Target, a nitroreductase family deazaflavin-dependent oxidoreductase from a Myxococcales bacterium: MALYFKPRGELLGRISRIHTWLYRKTRGRVGHGLIGLKILLLGSVGRKSGQLRVAPLPYFRVADYLVVIASNAAQAKHPAWYHNIRANPLVDVQLKGERFSARTRVLEGEERERAWRVVTTKEPRYAHYQELVERKIPVVALERVAT

Starting nanobody (each chain numbered sequentially): QVQLQESGGGLVQAGGSLRLSCAASGGTSDISRMAWFRQAPGKAREFAAGIAVLSGSTDYEDSVKGRFTISRDNAKNTMYLQMNSLKPEDTAVYYCAAHSWFKEGNIYSEEGYNYWGKGTQVTVSS

Predicted starting complex, target first:
Amino acid sequence: MALYFKPRGELLGRISRIHTWLYRKTRGRVGHGLIGLKILLLGSVGRKSGQLRVAPLPYFRVADYLVVIASNAAQAKHPAWYHNIRANPLVDVQLKGERFSARTRVLEGEERERAWRVVTTKEPRYAHYQELVERKIPVVALERVAT
Amino acid sequence: QVQLQESGGGLVQAGGSLRLSCAASGGTSDISRMAWFRQAPGKAREFAAGIAVLSGSTDYEDSVKGRFTISRDNAKNTMYLQMNSLKPEDTAVYYCAAHSWFKEGNIYSEEGYNYWGKGTQVTVSS
Repeated sequence: MALYFKPRGELLGRISRIHTWLYRKTRGRVGHGLIGLKILLLGSVGRKSGQLRVAPLPYFRVADYLVVIASNAAQAKHPAWYHNIRANPLVDVQLKGERFSARTRVLEGEERERAWRVVTTKEPRYAHYQELVERKIPVVALERVAT
Repeated sequence: QVQLQESGGGLVQAGGSLRLSCAASGGTSDISRMAWFRQAPGKAREFAAGIAVLSGSTDYEDSVKGRFTISRDNAKNTMYLQMNSLKPEDTAVYYCAAHSWFKEGNIYSEEGYNYWGKGTQVTVSS
């Protein structure tokens, strides 16, 4: 049974800020699981603007890496974090209590399609989101930067 | 609380070099980015250079690109600013700043940073 939820953009922003606060304060004890999804926090920086954005994002394991999906809750525009990583692929990640830096890579071609099938098989709501928007929803790999 | 202590300021002739240090102590695991800001007499405090703690990614204000180099020793929790080819216009109080994980804001402005040092004076004579 899937719960379909399409909040308006302004409501989505408020829910996202509350979710991020709870996740950060509890080191993911609250907020890692949401609506049957596993969540990480992604911090991205716009190269020109310098604006840092923090987003709670569902993630999926595909082969040897994690992916996040730029679905923006099926809104027509790409999410702000996606625009940031296009220009600046380095992001900060919190996964439960673990914090690390990662390099993002937008998946293309057969690699993207394979990952998309994994994601939509595990969570059919993403196939529905793709039906709602004309843009092709990006699939973004997170590859840890060595520390 | 994170504490930041700058050192290495002083008087130097134009064309000379100076190396600033900023030692971080206290809850340093909370720091995700560090930066140098500077405030010239009669001016607002402005971003000069910044570095991401884990990735090492750097950013520079245009007027210092090619002359200043920011770096960090993660084991010592210490950030450095190597300032070469100094000009009288570089005369300012230089402040160390630190950003805590996932604070939103602009990494090129004061609002993006939680923790601040007291500053160190750099004076470049003609």

Nothing was measured in a laboratory; all structures and binding outcomes were computed.

## Step 1: F102R

Phe102, in the binder's CDR3, lay against target Gly43, Val54, Asp92, Val93 and Gln94. The predicted effect of F102R, judged against the starting baseline, was a reduction in binding. The arginine only grazed target Arg24, probably because a flexible, charged chain could not replace the ring's packing. The mutation was dropped.

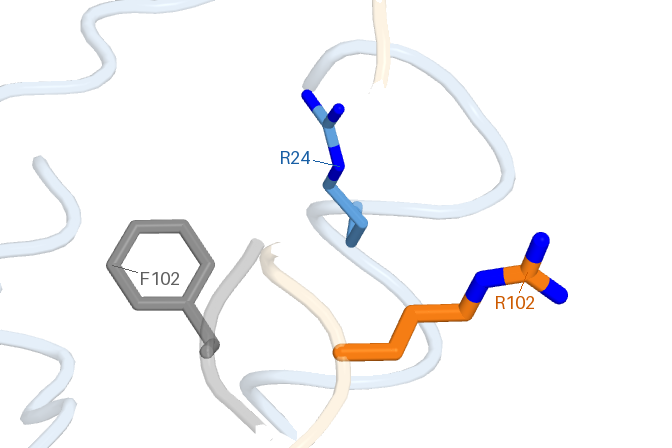
F102R near target Arg24, with the old binder overlaid on the new pose (old side chain gray, new orange, target blue). Throughout, dashed lines are the polar contacts of just the one model drawn; only those that persist from model to model count as bonds in the text.

## Step 2: W101F/N106F/I107G

Binder Trp101 touched target Asp92 and Arg99, Asn106 hydrogen-bonded to the target's Ser49 backbone, and Ile107 covered target Val45, Gly50 and Leu52. Here the mutations sharply lowered predicted binding and were discarded. No reliable pose emerged, and no single mutation could be blamed.

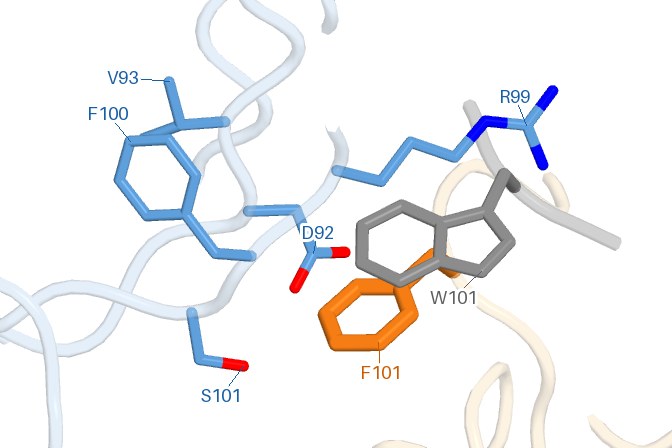
W101F beside target Asp92, Val93 and Arg99.

## Step 3: A52F/K103R

Ala52 in CDR2 had no stable contact, and Lys103 in CDR3 brushed target Leu52. The variant was predicted to enhance affinity and became the baseline. Phe52 reached target Val45, Arg103 stayed peripheral, and binder Phe102 lost target Asp92 and Val93. Added hydrophobic packing may have helped, though neither mutation was tried alone.

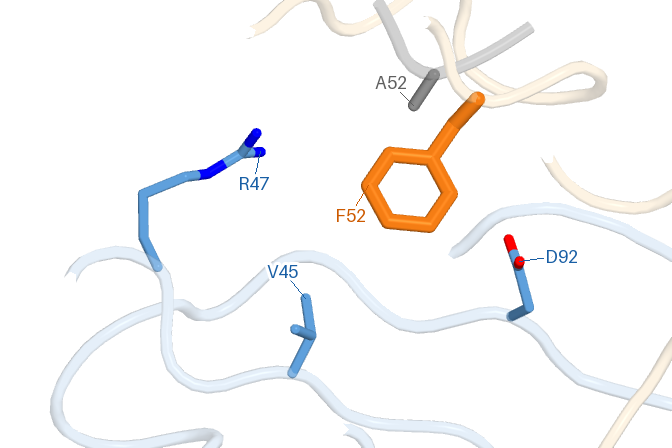
A52F with target Val45, Arg47 and Asp92.

## Step 4: Y108R

Binder Tyr108 rested on target Arg47, Ser49 and Gly50, hydrogen-bonding to the Arg47 backbone. In the modelled complex, Y108R bound far less favorably than the baseline and was dropped. Arg108 held no lasting contact, and binder Ile107 lost target Leu52. This target loop, which includes Arg47 and Lys48, likely suited a ring better than another positive charge.

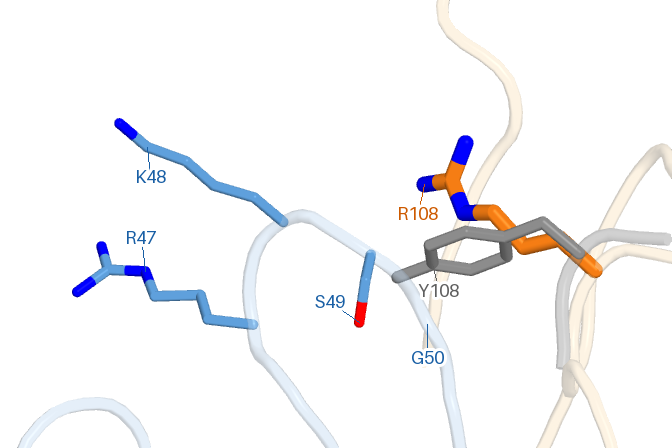
Y108R by the target loop from Arg47 to Gly50.

## Step 5: H99Y

His99 in CDR3 leaned on target Leu52. The computed effect of H99Y on binding was an improvement, and it joined the baseline. Tyr99 kept that contact, while binder Phe102 regained target Asp92 and Val93. The larger ring perhaps covered the leucine better or steadied CDR3.

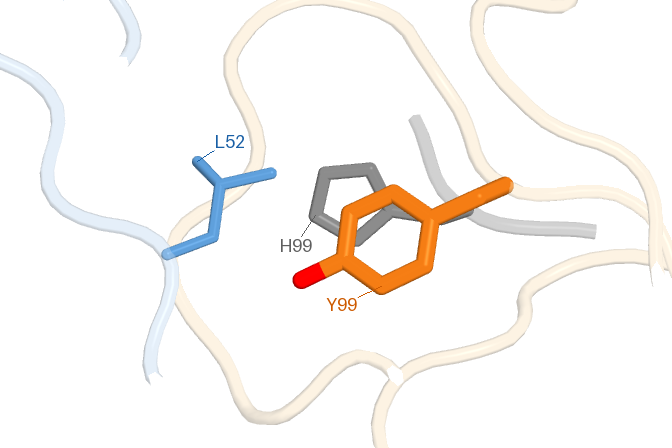
H99Y beside target Leu52.

## Step 6: L54G/G105D/Y108A

Leu54 in CDR2 touched target Arg99 and Phe100, binder Gly105 made backbone hydrogen bonds to target Gln51 and Leu52, and Tyr108 held the target's Arg47 loop. These mutations greatly lowered predicted binding and were not kept. The binder could not be placed reliably; removing two large side chains and crowding a glycine site were plausible causes.

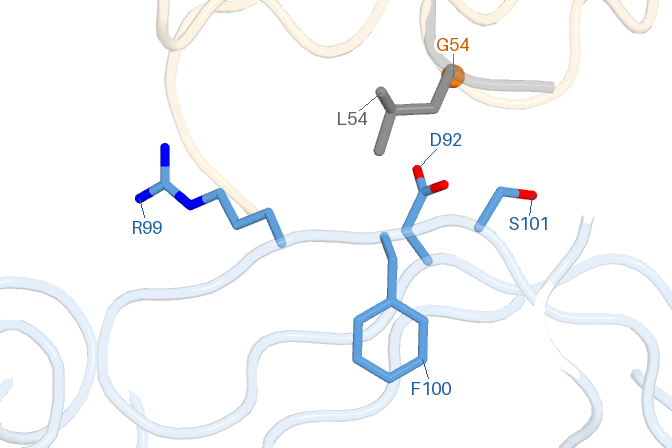
L54G, overlaid on the earlier pose, near target Arg99 and Phe100.

## Step 7: S29T/R103E/E104P

The backbone of Ser29 in CDR1 hydrogen-bonded to target Arg99. Binder Arg103 skimmed the surface, while Glu104 lay on target Arg53 and Val54, bonding to the latter's backbone. The variant was classed as affinity-lowering in the predictions and set aside. Glu103 gained a salt bridge to target Arg24, but Thr29 lost the hydrogen bond and Pro104 disengaged, which apparently outweighed it.

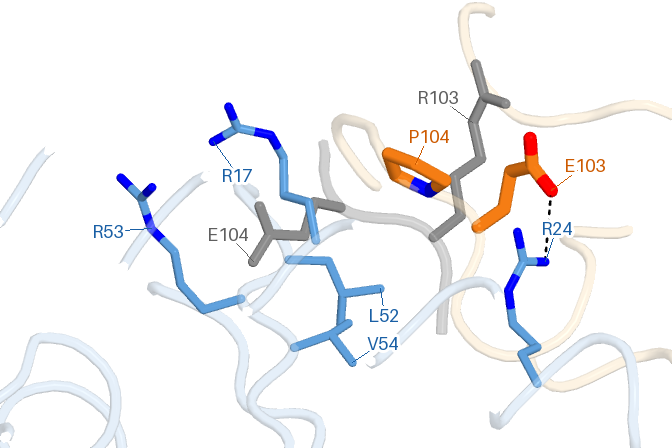
R103E/E104P with target Arg24, Arg53 and Val54.

## Step 8: F102V

Binder Phe102 spanned the target's strands, including Leu41, Gly43, Val54 and Asp92 to Gln94. In the model, F102V bound much less favorably than the baseline and was rejected. Val102 touched only target Arg24, while binder Trp101 picked up target Arg24, Gly43 and Gln94. Short, beta-branched valine probably could not fill the site.

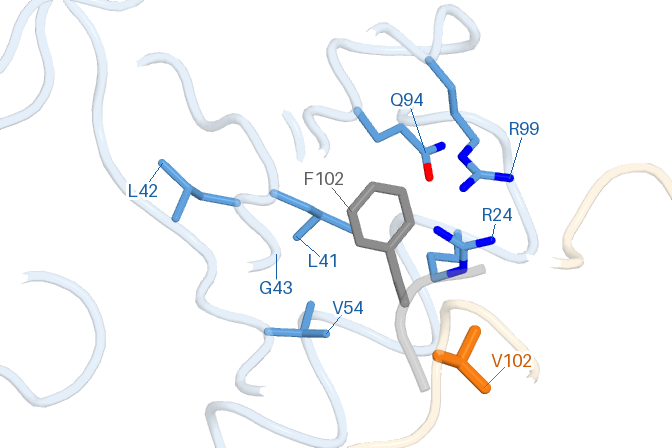
F102V among target Arg24, Leu41, Gly43 and Val54.

## Step 9: D30N/F102L/G112S

Binder Asp30 and Gly112 had no persistent contacts at this stage, and Phe102 occupied the same patch. Their replacement had the predicted effect of improving binding, and all three mutations entered the baseline.

Leu102 retained target Leu41, Val54 and Asp92, and its backbone hydrogen-bonded to target Arg24. Asn30 bonded to target Arg99, while Ser112 stayed unengaged. Binder Trp101 gained packing against target Val93 and Gln94, plus a hydrogen bond to the latter. Leucine may have filled the site while leaving room for tryptophan, but its contribution was not isolated.

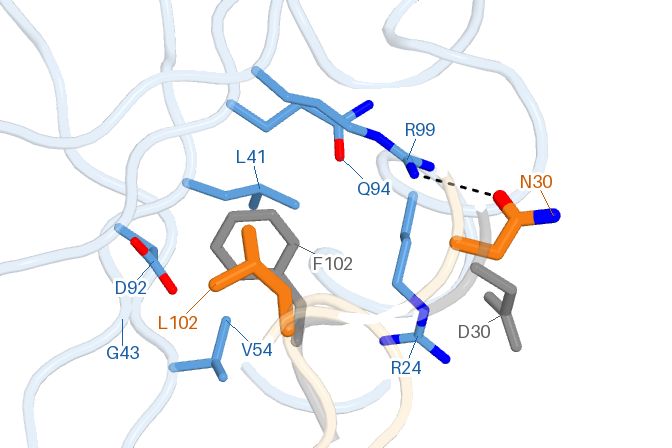
D30N/F102L with target Arg24, Leu41, Val54, Asp92 and Arg99.

## Step 10: S32T/Y99D/I107Y

Binder Ser32 grazed target Asp92. Tyr99 and Ile107 both touched target Leu52, with Ile107 also pairing backbones with target Gly50. Here predicted binding fell steeply, and the baseline stood. No dependable pose was found, so a charge beside the leucine or an oversized Tyr107 remained guesses.

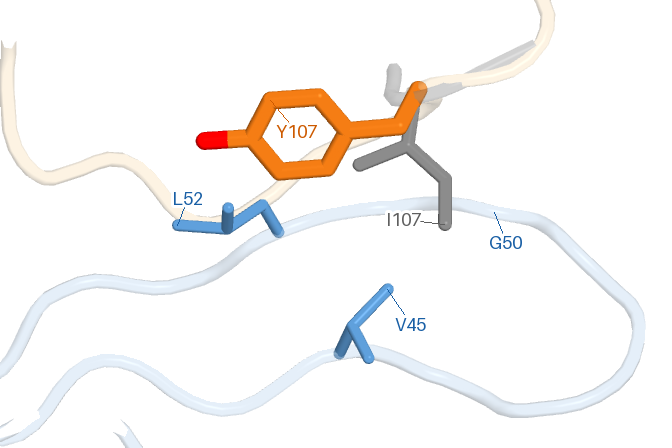
I107Y, overlaid on the earlier pose, by target Val45, Gly50 and Leu52.

## Step 11: W101Y/L102F/E104D

Binder Trp101 and Leu102 shared the patch around target Asp92, and Glu104 lay along target Arg53 and Val54. The variant was predicted to weaken affinity and was dropped. Phe102 recovered its broad packing, but Tyr101 touched only target Arg99, and Asp104 kept just the bond to target Val54. Binder Asn30 and Gly105 each lost a hydrogen bond. The smaller side chains at 101 and 104 may have cost more than phenylalanine restored.

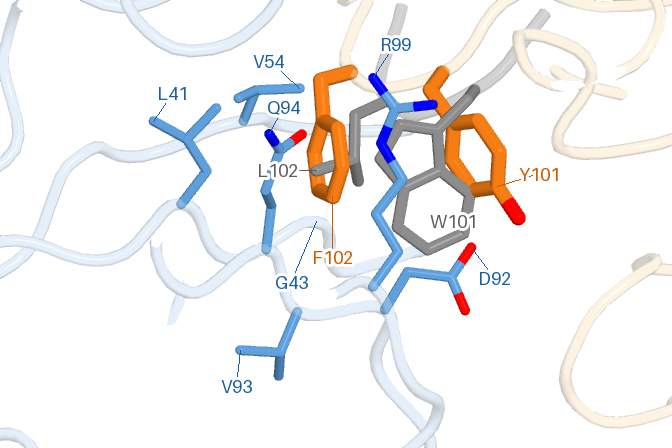
W101Y/L102F with target Val54, Asp92, Gln94 and Arg99.

## Step 12: N30S/R103N

Binder Asn30 hydrogen-bonded to target Arg99, and Arg103 lightly touched target Leu52 and Val54. The modelled variant bound about as favorably as the baseline, which was retained. Both new residues made only glancing contacts, suggesting that neither that bond nor the positive charge was essential.

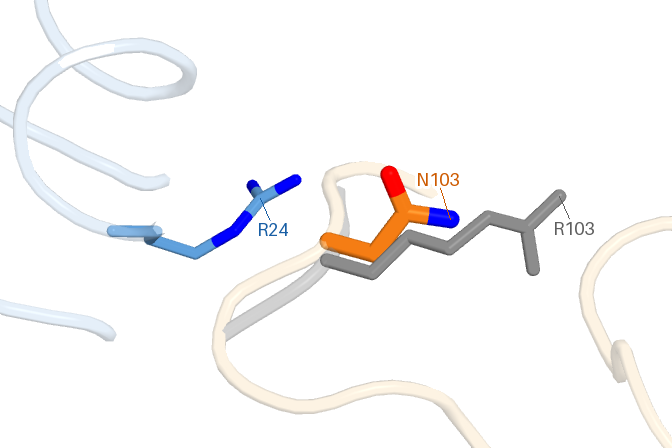
R103N near target Arg24.

## Step 13: F52A/W101F/L102F

Binder Phe52 covered target Val45, while Trp101 and Leu102 hydrogen-bonded to target Gln94 and Arg24, respectively. The predicted effect on binding was roughly neutral, leaving the baseline unchanged. Ala52 lost contact and Phe101 kept only target Asp92 and Arg99. Wider packing by Phe102, and by binder Leu54 on target Arg99 and Ser101, probably compensated.

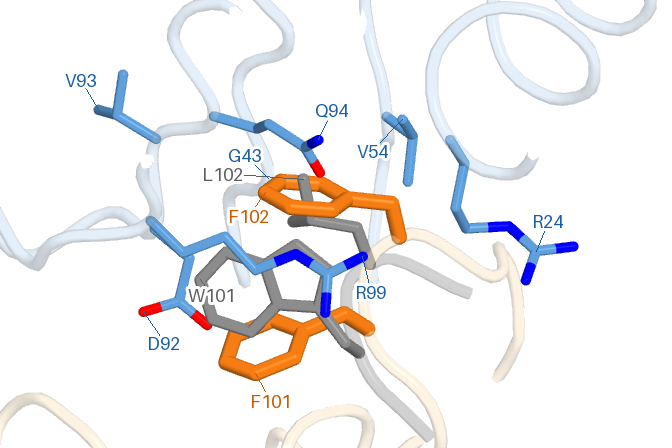
W101F/L102F with target Val54, Asp92 and Arg99.

## Step 14: L102V/N106S

Binder Leu102 sat against target Leu41, Val54 and Asp92, and Asn106 engaged target Ser49 and Gly50. Shortening both severely lowered predicted binding, and the pair was discarded. There was no trustworthy pose, though step 8 made valine a likely contributor.

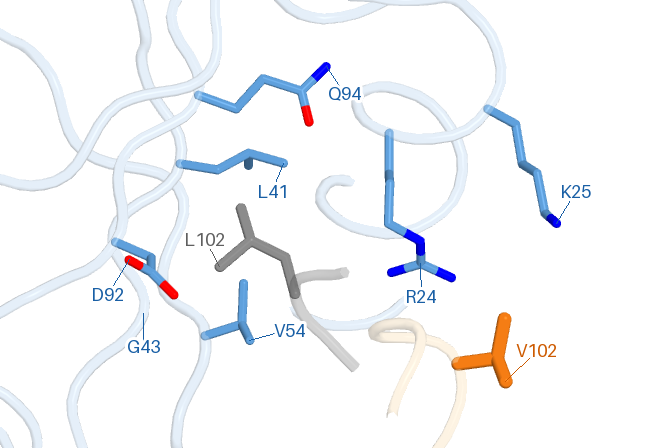
L102V, overlaid on the earlier pose, near target Leu41, Val54 and Asp92.

## Step 15: N30L/G105L/Y108L

Binder Asn30 hydrogen-bonded to target Arg99, Gly105 to target Gln51 and Leu52, and Tyr108 to target Arg47. The variant was computed to be strongly affinity-lowering and was rejected. Its pose was uncertain. Since position 30 had tolerated serine, the CDR3 mutations seemed the likelier causes.

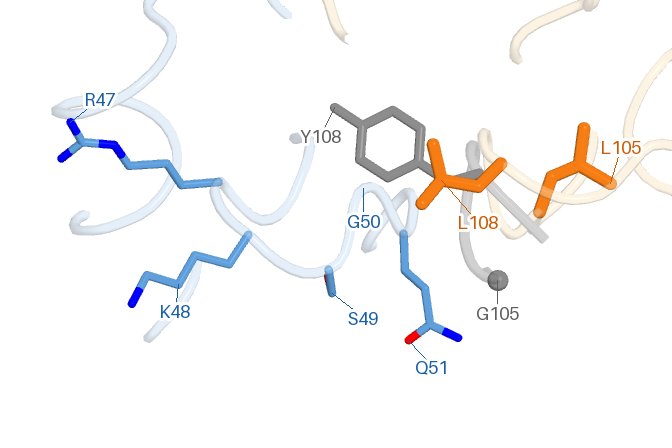
G105L/Y108L along target Arg47 to Gln51.

## Step 16: S55Y

Ser55 in CDR2 just reached target Leu90 and Ser101. In the predicted complex, S55Y bound about as well as the baseline and was not adopted. Tyr55 lay across target Leu90, Val91, Asp92 and Ser101. However, binder Trp101 lost target Val93 and binder Tyr108 lost its hydrogen bond, possibly cancelling the gain.

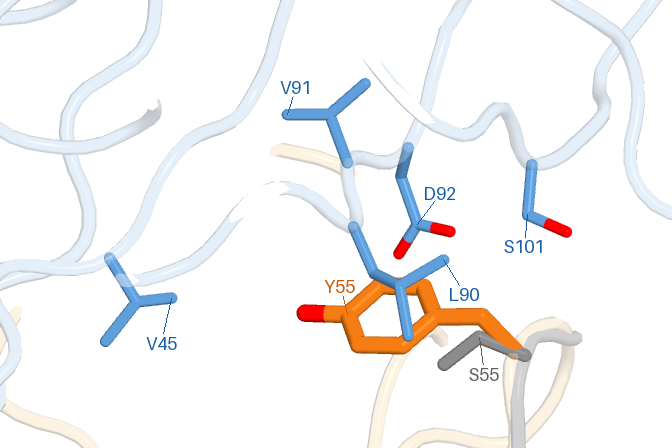
S55Y with target Leu90, Val91, Asp92 and Ser101.

## Step 17: F52R/G105E/N106Q

Binder Phe52 touched target Val45, while Gly105 and Asn106 followed target Ser49 to Leu52. Here the mutations cut predicted binding drastically and were dropped. No clear pose explained this, though glutamate may have disrupted the backbone pairing that glycine allowed.

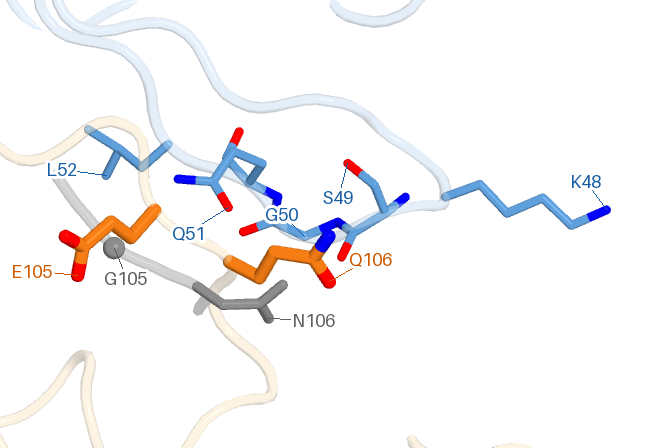
G105E/N106Q, overlaid on the earlier pose, along target Lys48 to Leu52.

## Step 18: S32G/Y99V/L102V

Binder Ser32 brushed target Asp92, Tyr99 covered target Leu52, and Leu102 met target Leu41, Val54 and Asp92. The variant was predicted to have far lower affinity and was not kept. Gly32 remained marginal, Val99 disengaged, and Val102 retained only target Val54. Binder Trp101 and Gly105 each lost a hydrogen bond. Both valines were probably too short.

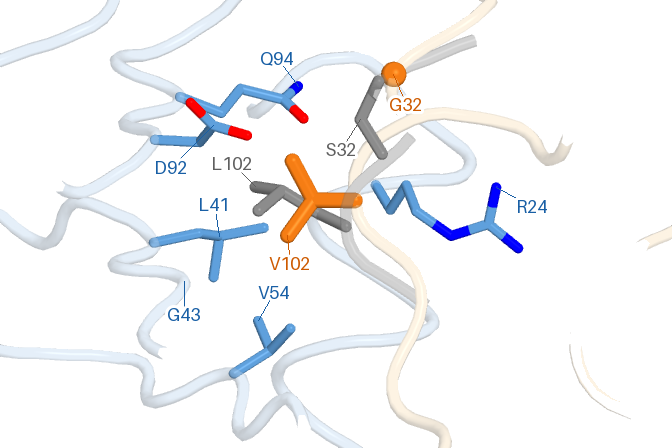
S32G/L102V with target Leu41, Val54 and Asp92.

## The resulting design

The best design came from step 9 and carried D30N/A52F/H99Y/F102L/K103R/G112S. It had a confidently modelled interface and was predicted to bind far better than the start.

Final sequence: QVQLQESGGGLVQAGGSLRLSCAASGGTSNISRMAWFRQAPGKAREFAAGIFVLSGSTDYEDSVKGRFTISRDNAKNTMYLQMNSLKPEDTAVYYCAAYSWLREGNIYSEESYNYWGKGTQVTVSS

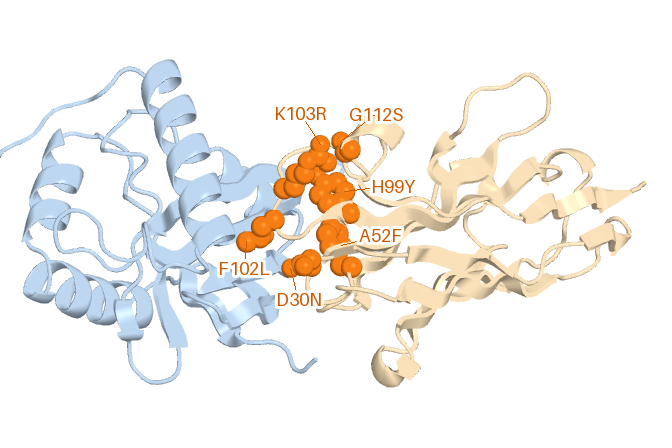
The final complex, with the target pale blue, the binder pale orange and side chains differing from the start as orange spheres.

## What the predictions favored

CDR3 carried the interface. Over the target's strands, the predictions favored an aromatic residue at binder position 101 and leucine or phenylalanine at 102. Tyrosine outperformed histidine at 99, against target Leu52. Along target Arg47 to Val54, they favored keeping binder Glu104, Gly105, Asn106, Ile107 and Tyr108, which combined packing with hydrogen bonds to the target's backbone. Of those five, only Tyr108 was mutated alone.

Binder positions 30, 55 and 103 were more forgiving, and an added salt bridge or extra packing did not guarantee better predicted binding. The predictions argued most directly against valine or arginine at 102 and arginine at 108. They also strongly disfavored every combination that replaced Gly105, Asn106 or Ile107, or removed the ring at 99.